# Mutations in a minibinder against a Qipengyuania endonuclease domain-containing protein

The target is an endonuclease domain-containing protein from Qipengyuania.

Target sequence: MITGPRDTVKRARQLRSEMSVPERILWRHLRGRPRGLKFRRQHPAGAYIIDFYCARLRLAIEVDGWAHDSAETIKRDQAKSAFLRSQGIATTRIPAAAVMDDIEATITRLLDICDARASDLPEQ

Starting binder: QEEEEEFDPSENWRAYQRYLEELRRRGFNEDEYDEDDGFYMLLYEEFLRRNPRLRRLYDRHMRRYRRR

Predicted starting complex, target first:
Amino acid sequence: MITGPRDTVKRARQLRSEMSVPERILWRHLRGRPRGLKFRRQHPAGAYIIDFYCARLRLAIEVDGWAHDSAETIKRDQAKSAFLRSQGIATTRIPAAAVMDDIEATITRLLDICDARASDLPEQ
Amino acid sequence: QEEEEEFDPSENWRAYQRYLEELRRRGFNEDEYDEDDGFYMLLYEEFLRRNPRLRRLYDRHMRRYRRR
């Protein structure tokens, strides 16, 4: 038996991951590699976790839930975005309502954002 | 008074990206694996196991911040 990344994959399949309904809906479409783009789910970045990350585009996609009035939540979101920006990673926030209301339109808009991002990168 | 070293998220991020690139060079093809829930977090755990200094810094940092 060969060990390595295969063992990691088996452990990941045994772990329970908590996603909100809009995150699950969005992931179902993103895992299909729309327009050939590979998205990673729950990607570690420093002290933070990116909801969905496309390494080729250096693009983070965050599902924005209900507005949280907590100052702690706002500060953490701002710090996360600032950190990602410092590493050349752009962040796109998608409202949960948009995912729930019209996933097809949401995916189309997201992929248009991805195309624009590809045009703005210094090198490919 | 203070610990010797502080967690540096930029260093951690760059080291992890280098680890992923090295795996790719050695033939790891993430397309052969189902990107089910938690896969990249488990890969990150393996990265930390191979880098004890970074693991200690990360673990200490997360203990402080998870309490908030």
């Amino acid at each position: 038996m060969i060990t390595g990344p295969r063992d990691t994959v088996k452990r990941a399949r045994q772990l329970r991951s908590e996603m909100s309904v809009p995150e699950r809906i969005l992931w179902r479409h993103l895992r299909g590699r729309p327009r050939g783009l590979k998205f990673r789910r729950q990607h570690p970045a420093g002290a933070y976790i990116i909801d969905f990350y496309c390494a080729r585009l250096r693009l983070a996609i965050e599902v924005d839930g209900w507005a949280h009035d907590s100052a702690e939540t706002i500060k953490r979101d701002q710090a996360k975005s600032a950190f990602l920006r410092s590493q050349g990673i752009a962040t796109t926030r998608i409202p949960a309502a948009a995912v729930m209301d019209d996933i097809e339109a949401t995916i189309t808009r997201l992929l248009d954002i991805c195309d624009a991002r590809a045009s703005d990168l210094p090198e490919q | 008074q203070e610990e010797e070293e502080e967690f540096d998220p930029s260093e951690n991020w760059r080291a992890y990206q280098r680890y992923l690139e090295e795996l790719r060079r050695r033939g790891f093809n993430e397309d052969e694996y189902d990107e089910d829930d938690g896969f990249y977090m488990l890969l990150y755990e393996e990265f930390l196991r191979r880098n004890p200094r970074l693991r200690r810094l990360y673990d200490r940092h997360m203990r402080r911040y998870r309490r908030r």

All structures and outcomes here are computed predictions, untested by experiment.

## Helix 1 and the preceding loop

Trial 1 puts alanine in place of both Ser10 and Arg24 in the binder, and predicted affinity rises, making this variant the incumbent, the design that later trials build on. Ser10 hydrogen-bonds to target Gln87, whereas Ala10 only grazes it and Phe83. Position 24 has no stable contact, and binder Glu45 loses its salt bridge to target Arg11. The contacts do not explain the gain, though alanine may favor the helix.

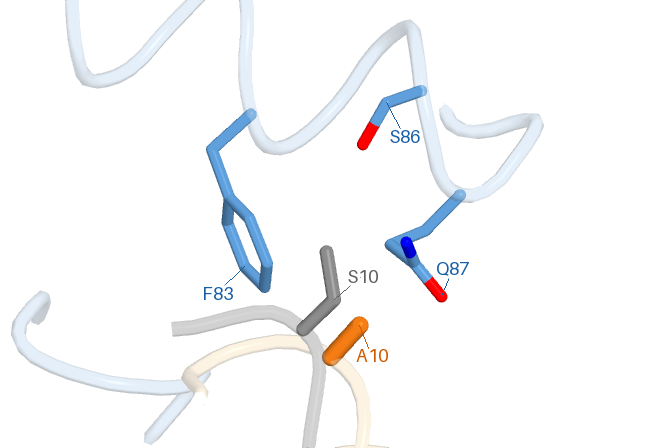
Alanine (orange) in place of Ser10 (gray), with target Phe83, Ser86 and Gln87 (blue). Only one of the repeated predictions is pictured each time, with dashes for its possible hydrogen bonds; some don't hold up in repeat predictions, and the text doesn't count them.

Trial 2, with methionine in place of Phe7 and phenylalanine in place of Arg67, ranks worse. Met7 still lies against target Gly46 and Ala47, while position 67 loses a faint contact with target Arg76. A flat ring may cover glycine and alanine better than a flexible chain does.

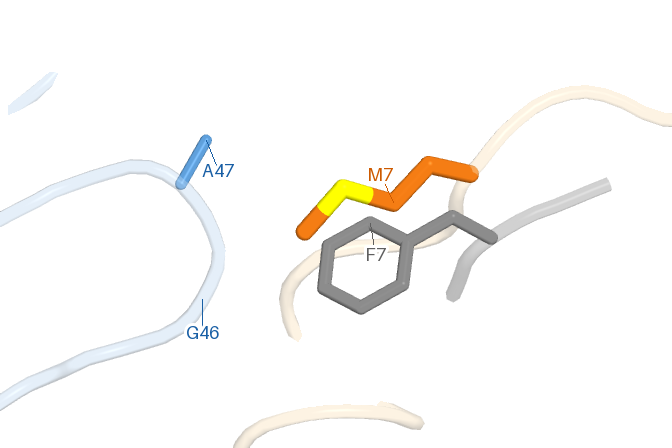
Methionine in place of Phe7, beside target Gly46 and Ala47.

## Helix 2 and the acidic loop

Trial 3 introduces aspartate in place of Tyr40, glutamine in place of Arg67 and asparagine in place of Arg68. It comes out behind in the prediction, with no reliable placement. Tyr40 hydrogen-bonds to target Lys38 and rests on Arg40 and His43, packing that a short carboxylate probably cannot replace.

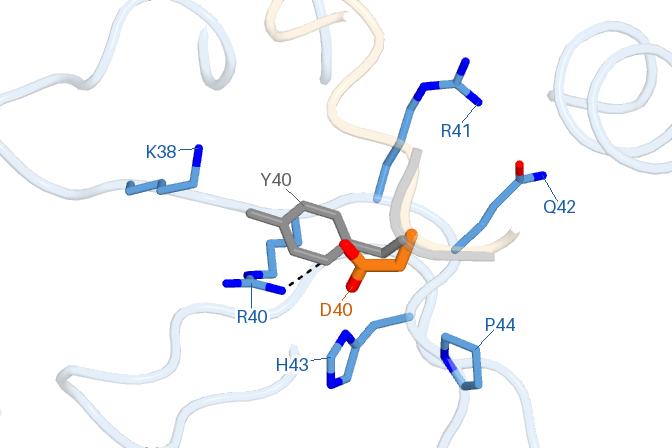
Aspartate in place of Tyr40, near target Lys38, Arg40 and His43.

In trial 4, asparagine in place of Tyr44, glutamine in place of Arg49 and tyrosine in place of Arg68 lower predicted affinity sharply. The pose is uncertain. Of the replaced residues, only Tyr44 steadily touches the target, at Pro44, so losing its ring is the likeliest cause.

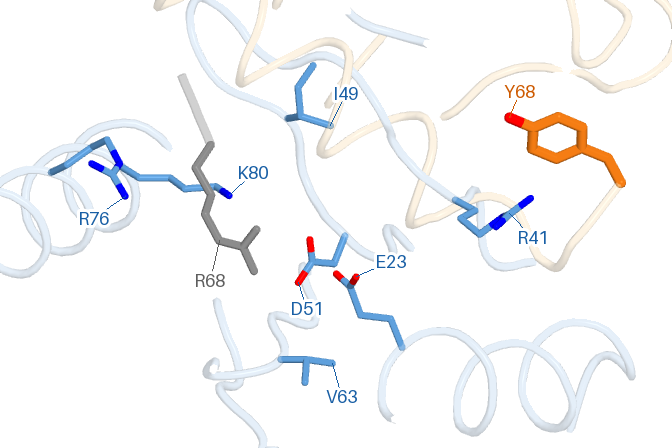
Tyrosine in place of Arg68, overlaid on the earlier design's pose, with target residues including Ile49, Arg76 and Lys80.

Trial 5 combines tyrosine in place of Leu20, glutamine in place of Asp37 and alanine in place of Glu45. It is predicted to be neutral and is not kept. Gln37 trades a salt bridge with target Arg41 for hydrogen bonds to the backbone of Leu15 and Arg16, perhaps an even exchange. Ala45 meets target Thr8, and position 20 stays peripheral.

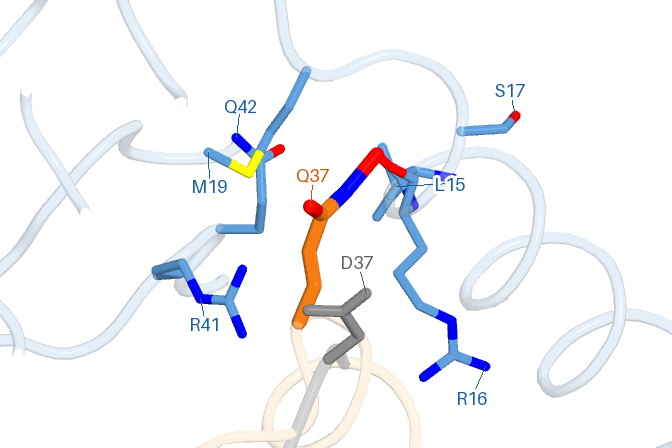
Glutamine in place of Asp37, with target Leu15, Arg16, Met19 and Arg41.

With glutamine in place of Glu30 and glutamate in place of Asp31, trial 6 is expected to give a weaker binder. Gln30 gives up the salt bridge to target Arg40, and Glu31 keeps the bridge to target Arg33 but not to Lys38. Reduced charge pairing with this basic patch plausibly accounts for the decline.

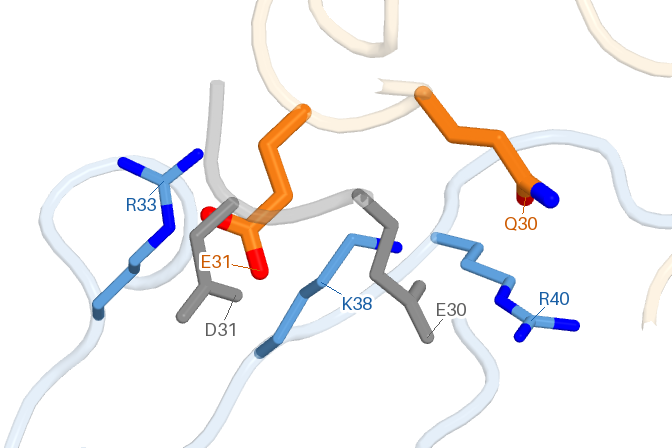
Glutamine in place of Glu30 and glutamate in place of Asp31, with target Arg33, Lys38 and Arg40.

Trial 7 has aspartate in place of Glu35 and asparagine in place of Asp37. It ranks about the same, so the incumbent stays. The pose shifts, and the two positions exchange salt bridges to target Arg31 and Arg41 for hydrogen bonds to Arg41 and Arg16. Binder Asp34 leaves target Arg33 and Lys38 for Arg31, suggesting that the loop can find alternative partners.

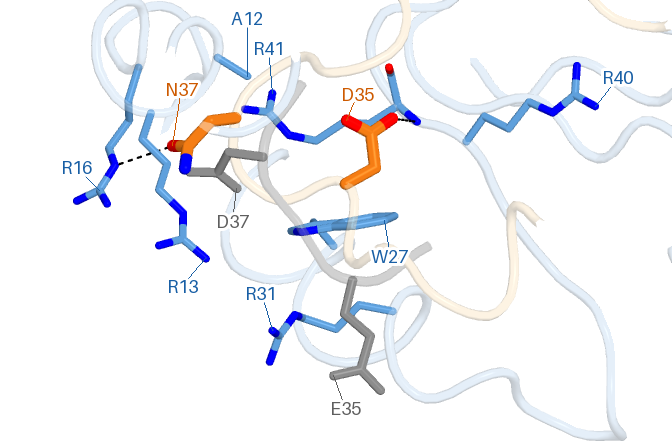
Aspartate in place of Glu35 and asparagine in place of Asp37, with target Arg16, Arg31 and Arg41.

## Helix 3 and the aromatic contacts

Trial 8 places valine in place of Arg55 and histidine in place of Arg66, and predicted affinity falls. The variant cannot be positioned with confidence. Neither arginine has a lasting target contact, so the interface offers no explanation.

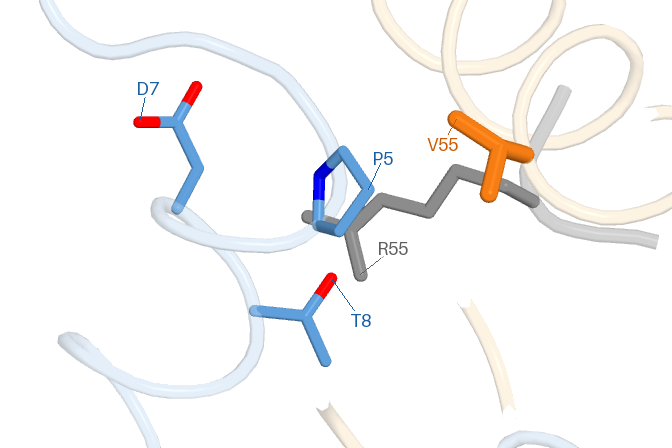
Valine in place of Arg55, with target Pro5, Asp7 and Thr8.

Phenylalanine in place of Asn12, glutamate in place of Asp31 and histidine in place of Tyr44 rank far worse in trial 9, leaving the pose unresolved. Histidine may cover target Pro44 poorly, and phenylalanine may crowd target Gly46, which Asn12 just brushes. Glu31 may also weaken charge pairing, as in trial 6.

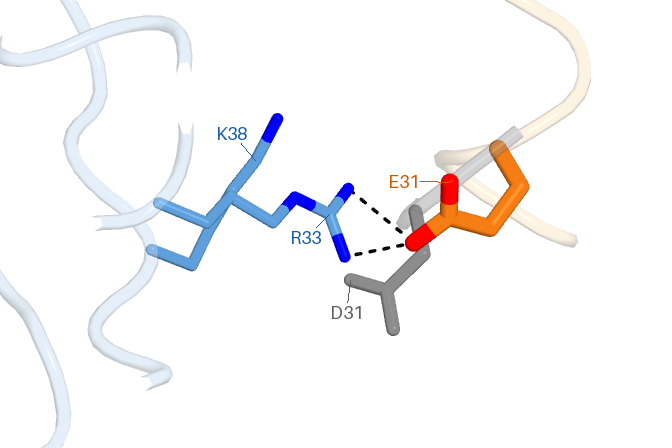
Glutamate in place of Asp31, with target Arg33 and Lys38.

Trial 10, with glycine in place of Trp13 and threonine in place of Glu45, is predicted to be strongly deleterious. No dependable pose emerges. Glu45 has no steady partner in the incumbent, but Trp13 nestles among target His43, Ala45, Tyr53, Phe83, Gln87 and Ile89. Glycine probably empties this largely nonpolar site and loosens helix 1.

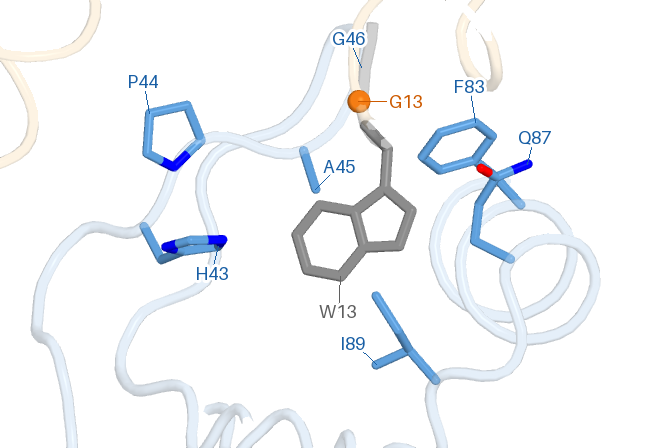
Glycine in place of Trp13, with target His43, Ala45, Phe83, Gln87 and Ile89.

In trial 11, leucine in place of Phe7 and aspartate in place of Arg49 come out behind in the prediction. Leu7 reaches target Ala47 but no longer Gly46, again suggesting that a ring fits better. Position 49 stays unengaged, while binder Asp34 loses its salt bridge to target Arg33.

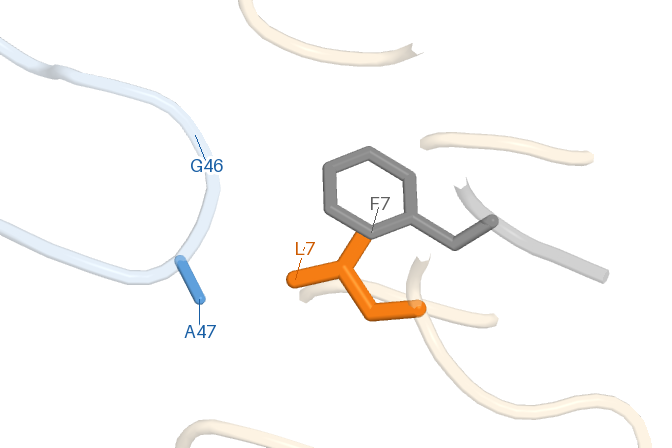
Leucine in place of Phe7, beside target Gly46 and Ala47.

Trial 12 pairs alanine in place of Tyr16 with arginine in place of Tyr40, and a much weaker binder is expected. Its placement is unreliable. The mutations remove one ring from target Pro44 and another from target Arg40 and His43, and the new positive charge may be repelled by this basic surface.

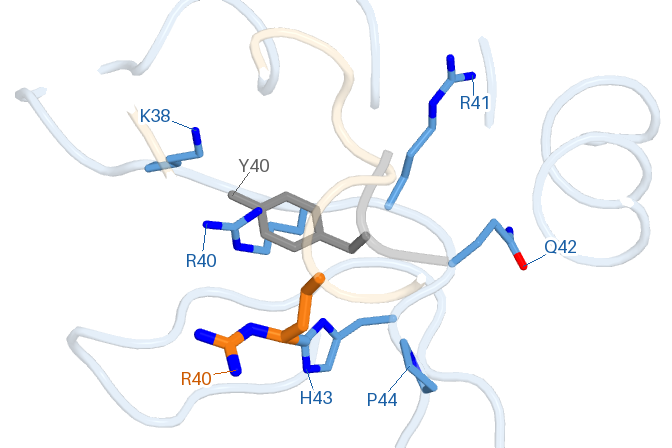
Arginine in place of Tyr40, with target Lys38, Arg40, Arg41 and His43.

## The entry to helix 2 and the flanking contacts

Trial 13 brings glutamate in place of Asp37 and isoleucine in place of Met41. It ranks better and becomes the incumbent. The longer Glu37 forms a salt bridge with target Arg24 instead of Arg41, and adds contact with Met19 and a hydrogen bond to the Ser17 backbone. Ile41 retains target Ile49 and swaps Pro44 for Gln42. The acid's extra reach may help, but neither mutation is tested alone.

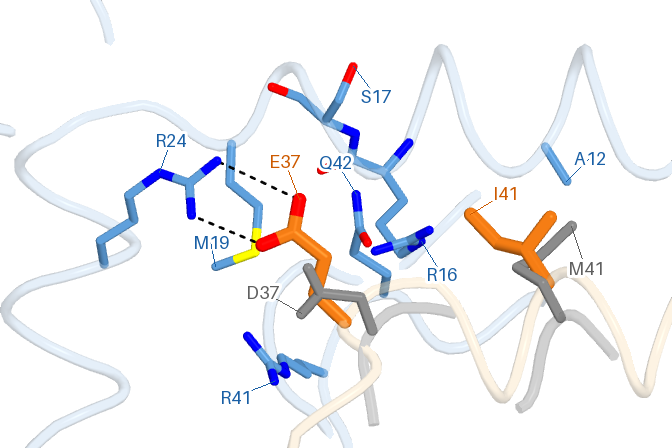
Glutamate in place of Asp37 and isoleucine in place of Met41, with target Ser17, Met19, Arg24, Arg41 and Gln42.

Trial 14 carries tyrosine in place of Arg14, lysine in place of Asp34 and threonine in place of Ile41. Predicted affinity falls steeply, and the pose is in doubt. Lys34 reverses a charge that pairs with target Lys38, and Thr41 offers target Ile49 less nonpolar surface. Both seem likelier causes than losing Arg14, which only skims target Gln87.

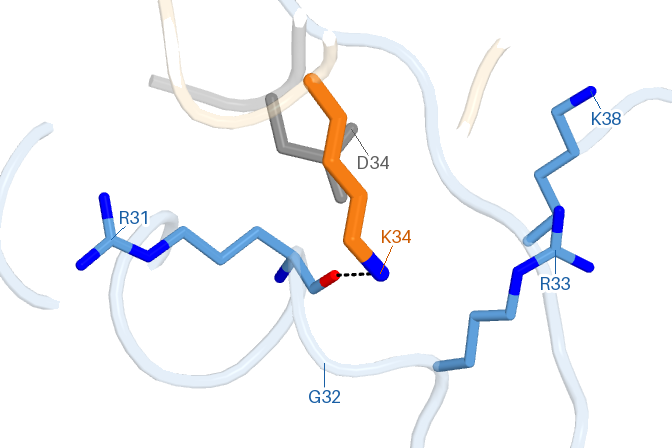
Lysine in place of Asp34, with target Arg31, Arg33 and Lys38.

Lysine in place of Gln17 and threonine in place of Glu30 are predicted to be deleterious in trial 15. Position 17 loses slight contacts with target Arg40 and His43, Thr30 cannot form the salt bridge to Arg40, and binder Asp31 loses its bridge to target Arg33. Like trial 6, this suggests that position 30 needs an acid.

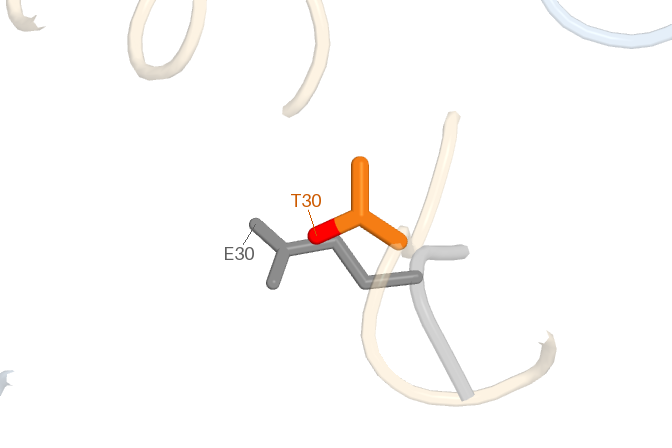
Threonine in place of Glu30, with the old binder overlaid on the new pose.

Trial 16 puts lysine in place of both Phe7 and Met62 and ranks worse. Lys7 loses contact with target Gly46, and Lys62 scarcely reaches target Ala47, where methionine rests in the incumbent. Binder Tyr58 now contacts both, but charged side chains appear ill suited to this nonpolar patch.

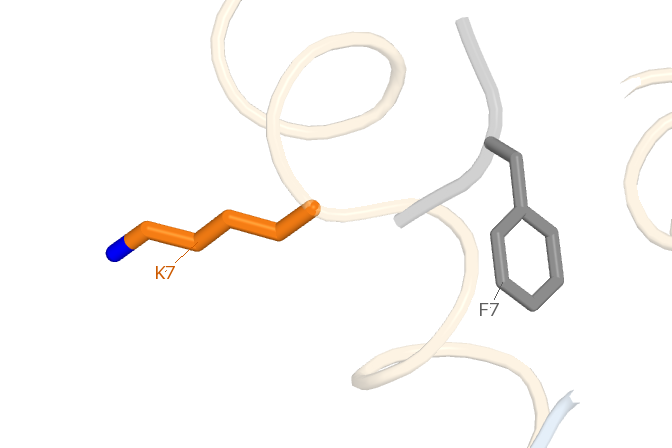
Lysine in place of Phe7, with the old binder overlaid on the new pose.

In trial 17, alanine in place of Glu45 and phenylalanine in place of Arg68 leave predicted affinity about level and are not retained. Neither position steadily engages the target before or after. Binder Asp36 loses a salt bridge to target Arg13 at no evident cost.

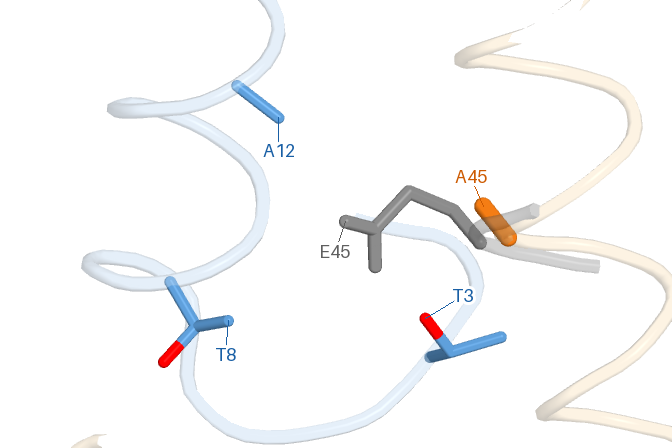
Alanine in place of Glu45, with target Thr3, Thr8 and Ala12.

Trial 18, with aspartate in place of Glu37 and glutamine in place of Ile41, comes out far behind in the prediction. Both new residues make only glancing contacts, losing the salt bridge to target Arg24 and the packing against Ile49. Earlier incumbents tolerate Asp37, so the size of the drop points toward polar Gln41, or the combination.

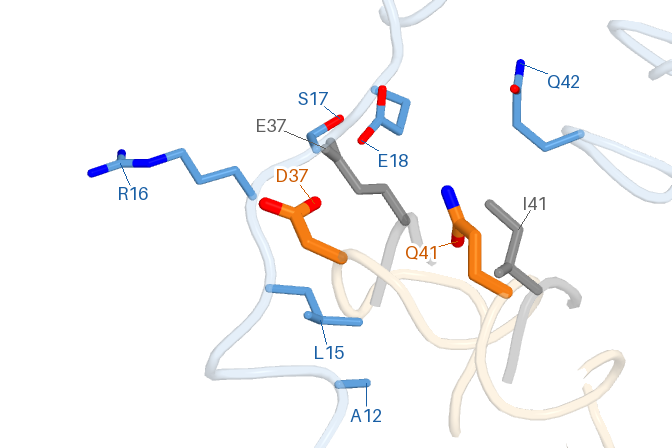
Aspartate in place of Glu37 and glutamine in place of Ile41, with the old binder overlaid on the new pose, near target Arg16, Ser17, Glu18 and Gln42.

Trial 19 combines glutamate in place of Asp34, asparagine in place of Gly38 and phenylalanine in place of Tyr44. The set is predicted to be beneficial and is kept. Glu34 lies against target Trp27 and pairs with Arg31, while target Lys38 passes to binder Glu30. Asn38 adds a hydrogen bond to the backbone of target Arg16. Phe44 still covers target Pro44, though the hydrogen bond to Gly46 disappears. Any of the three may contribute.

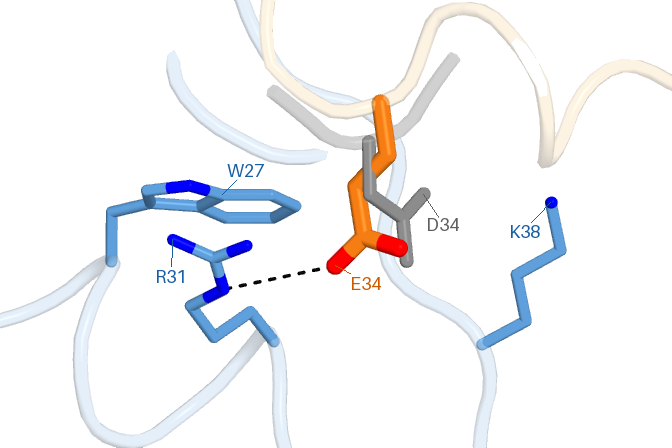
Glutamate in place of Asp34, with target Trp27, Arg31 and Lys38.

## The interface as a whole

The best design, from trial 19, ranks far better than the start and has a confidently predicted interface. It carries Ala10, Ala24, Glu34, Glu37, Asn38, Ile41 and Phe44.

Final binder: QEEEEEFDPAENWRAYQRYLEELARRGFNEDEYEEDENFYILLFEEFLRRNPRLRRLYDRHMRRYRRR

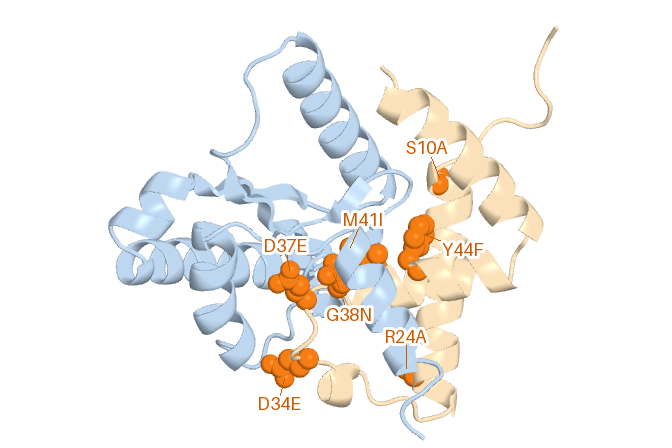
The final complex, with the target pale blue, the binder pale orange and side chains that differ from the start as orange spheres.

Every trial changes several residues, so individual preferences are inferences. The predictions favor aromatic side chains around the target's His43 to Ala47 segment: binder Trp13 among target His43, Tyr53, Phe83 and Ile89, binder Tyr16 and Phe44 on Pro44, binder Tyr40 on Arg40 and His43, and binder Phe7 over Gly46 and Ala47. Nonpolar residues at binder positions 41 and 62 suit target Ile49 and Ala47.

They also favor acids at binder positions 30, 31, 34 and 37, facing target Arg40, Lys38, Arg33, Arg31 and Arg24. The best combination has aspartate at 31, glutamate at the others and a hydrogen-bonding asparagine at 38, although neutral amides appear able to stand in for aspartate at 37. The changes to avoid, by these predictions, are removing interface rings, making positions 41 or 62 polar, and removing the negative charge at 30 or reversing it at 34.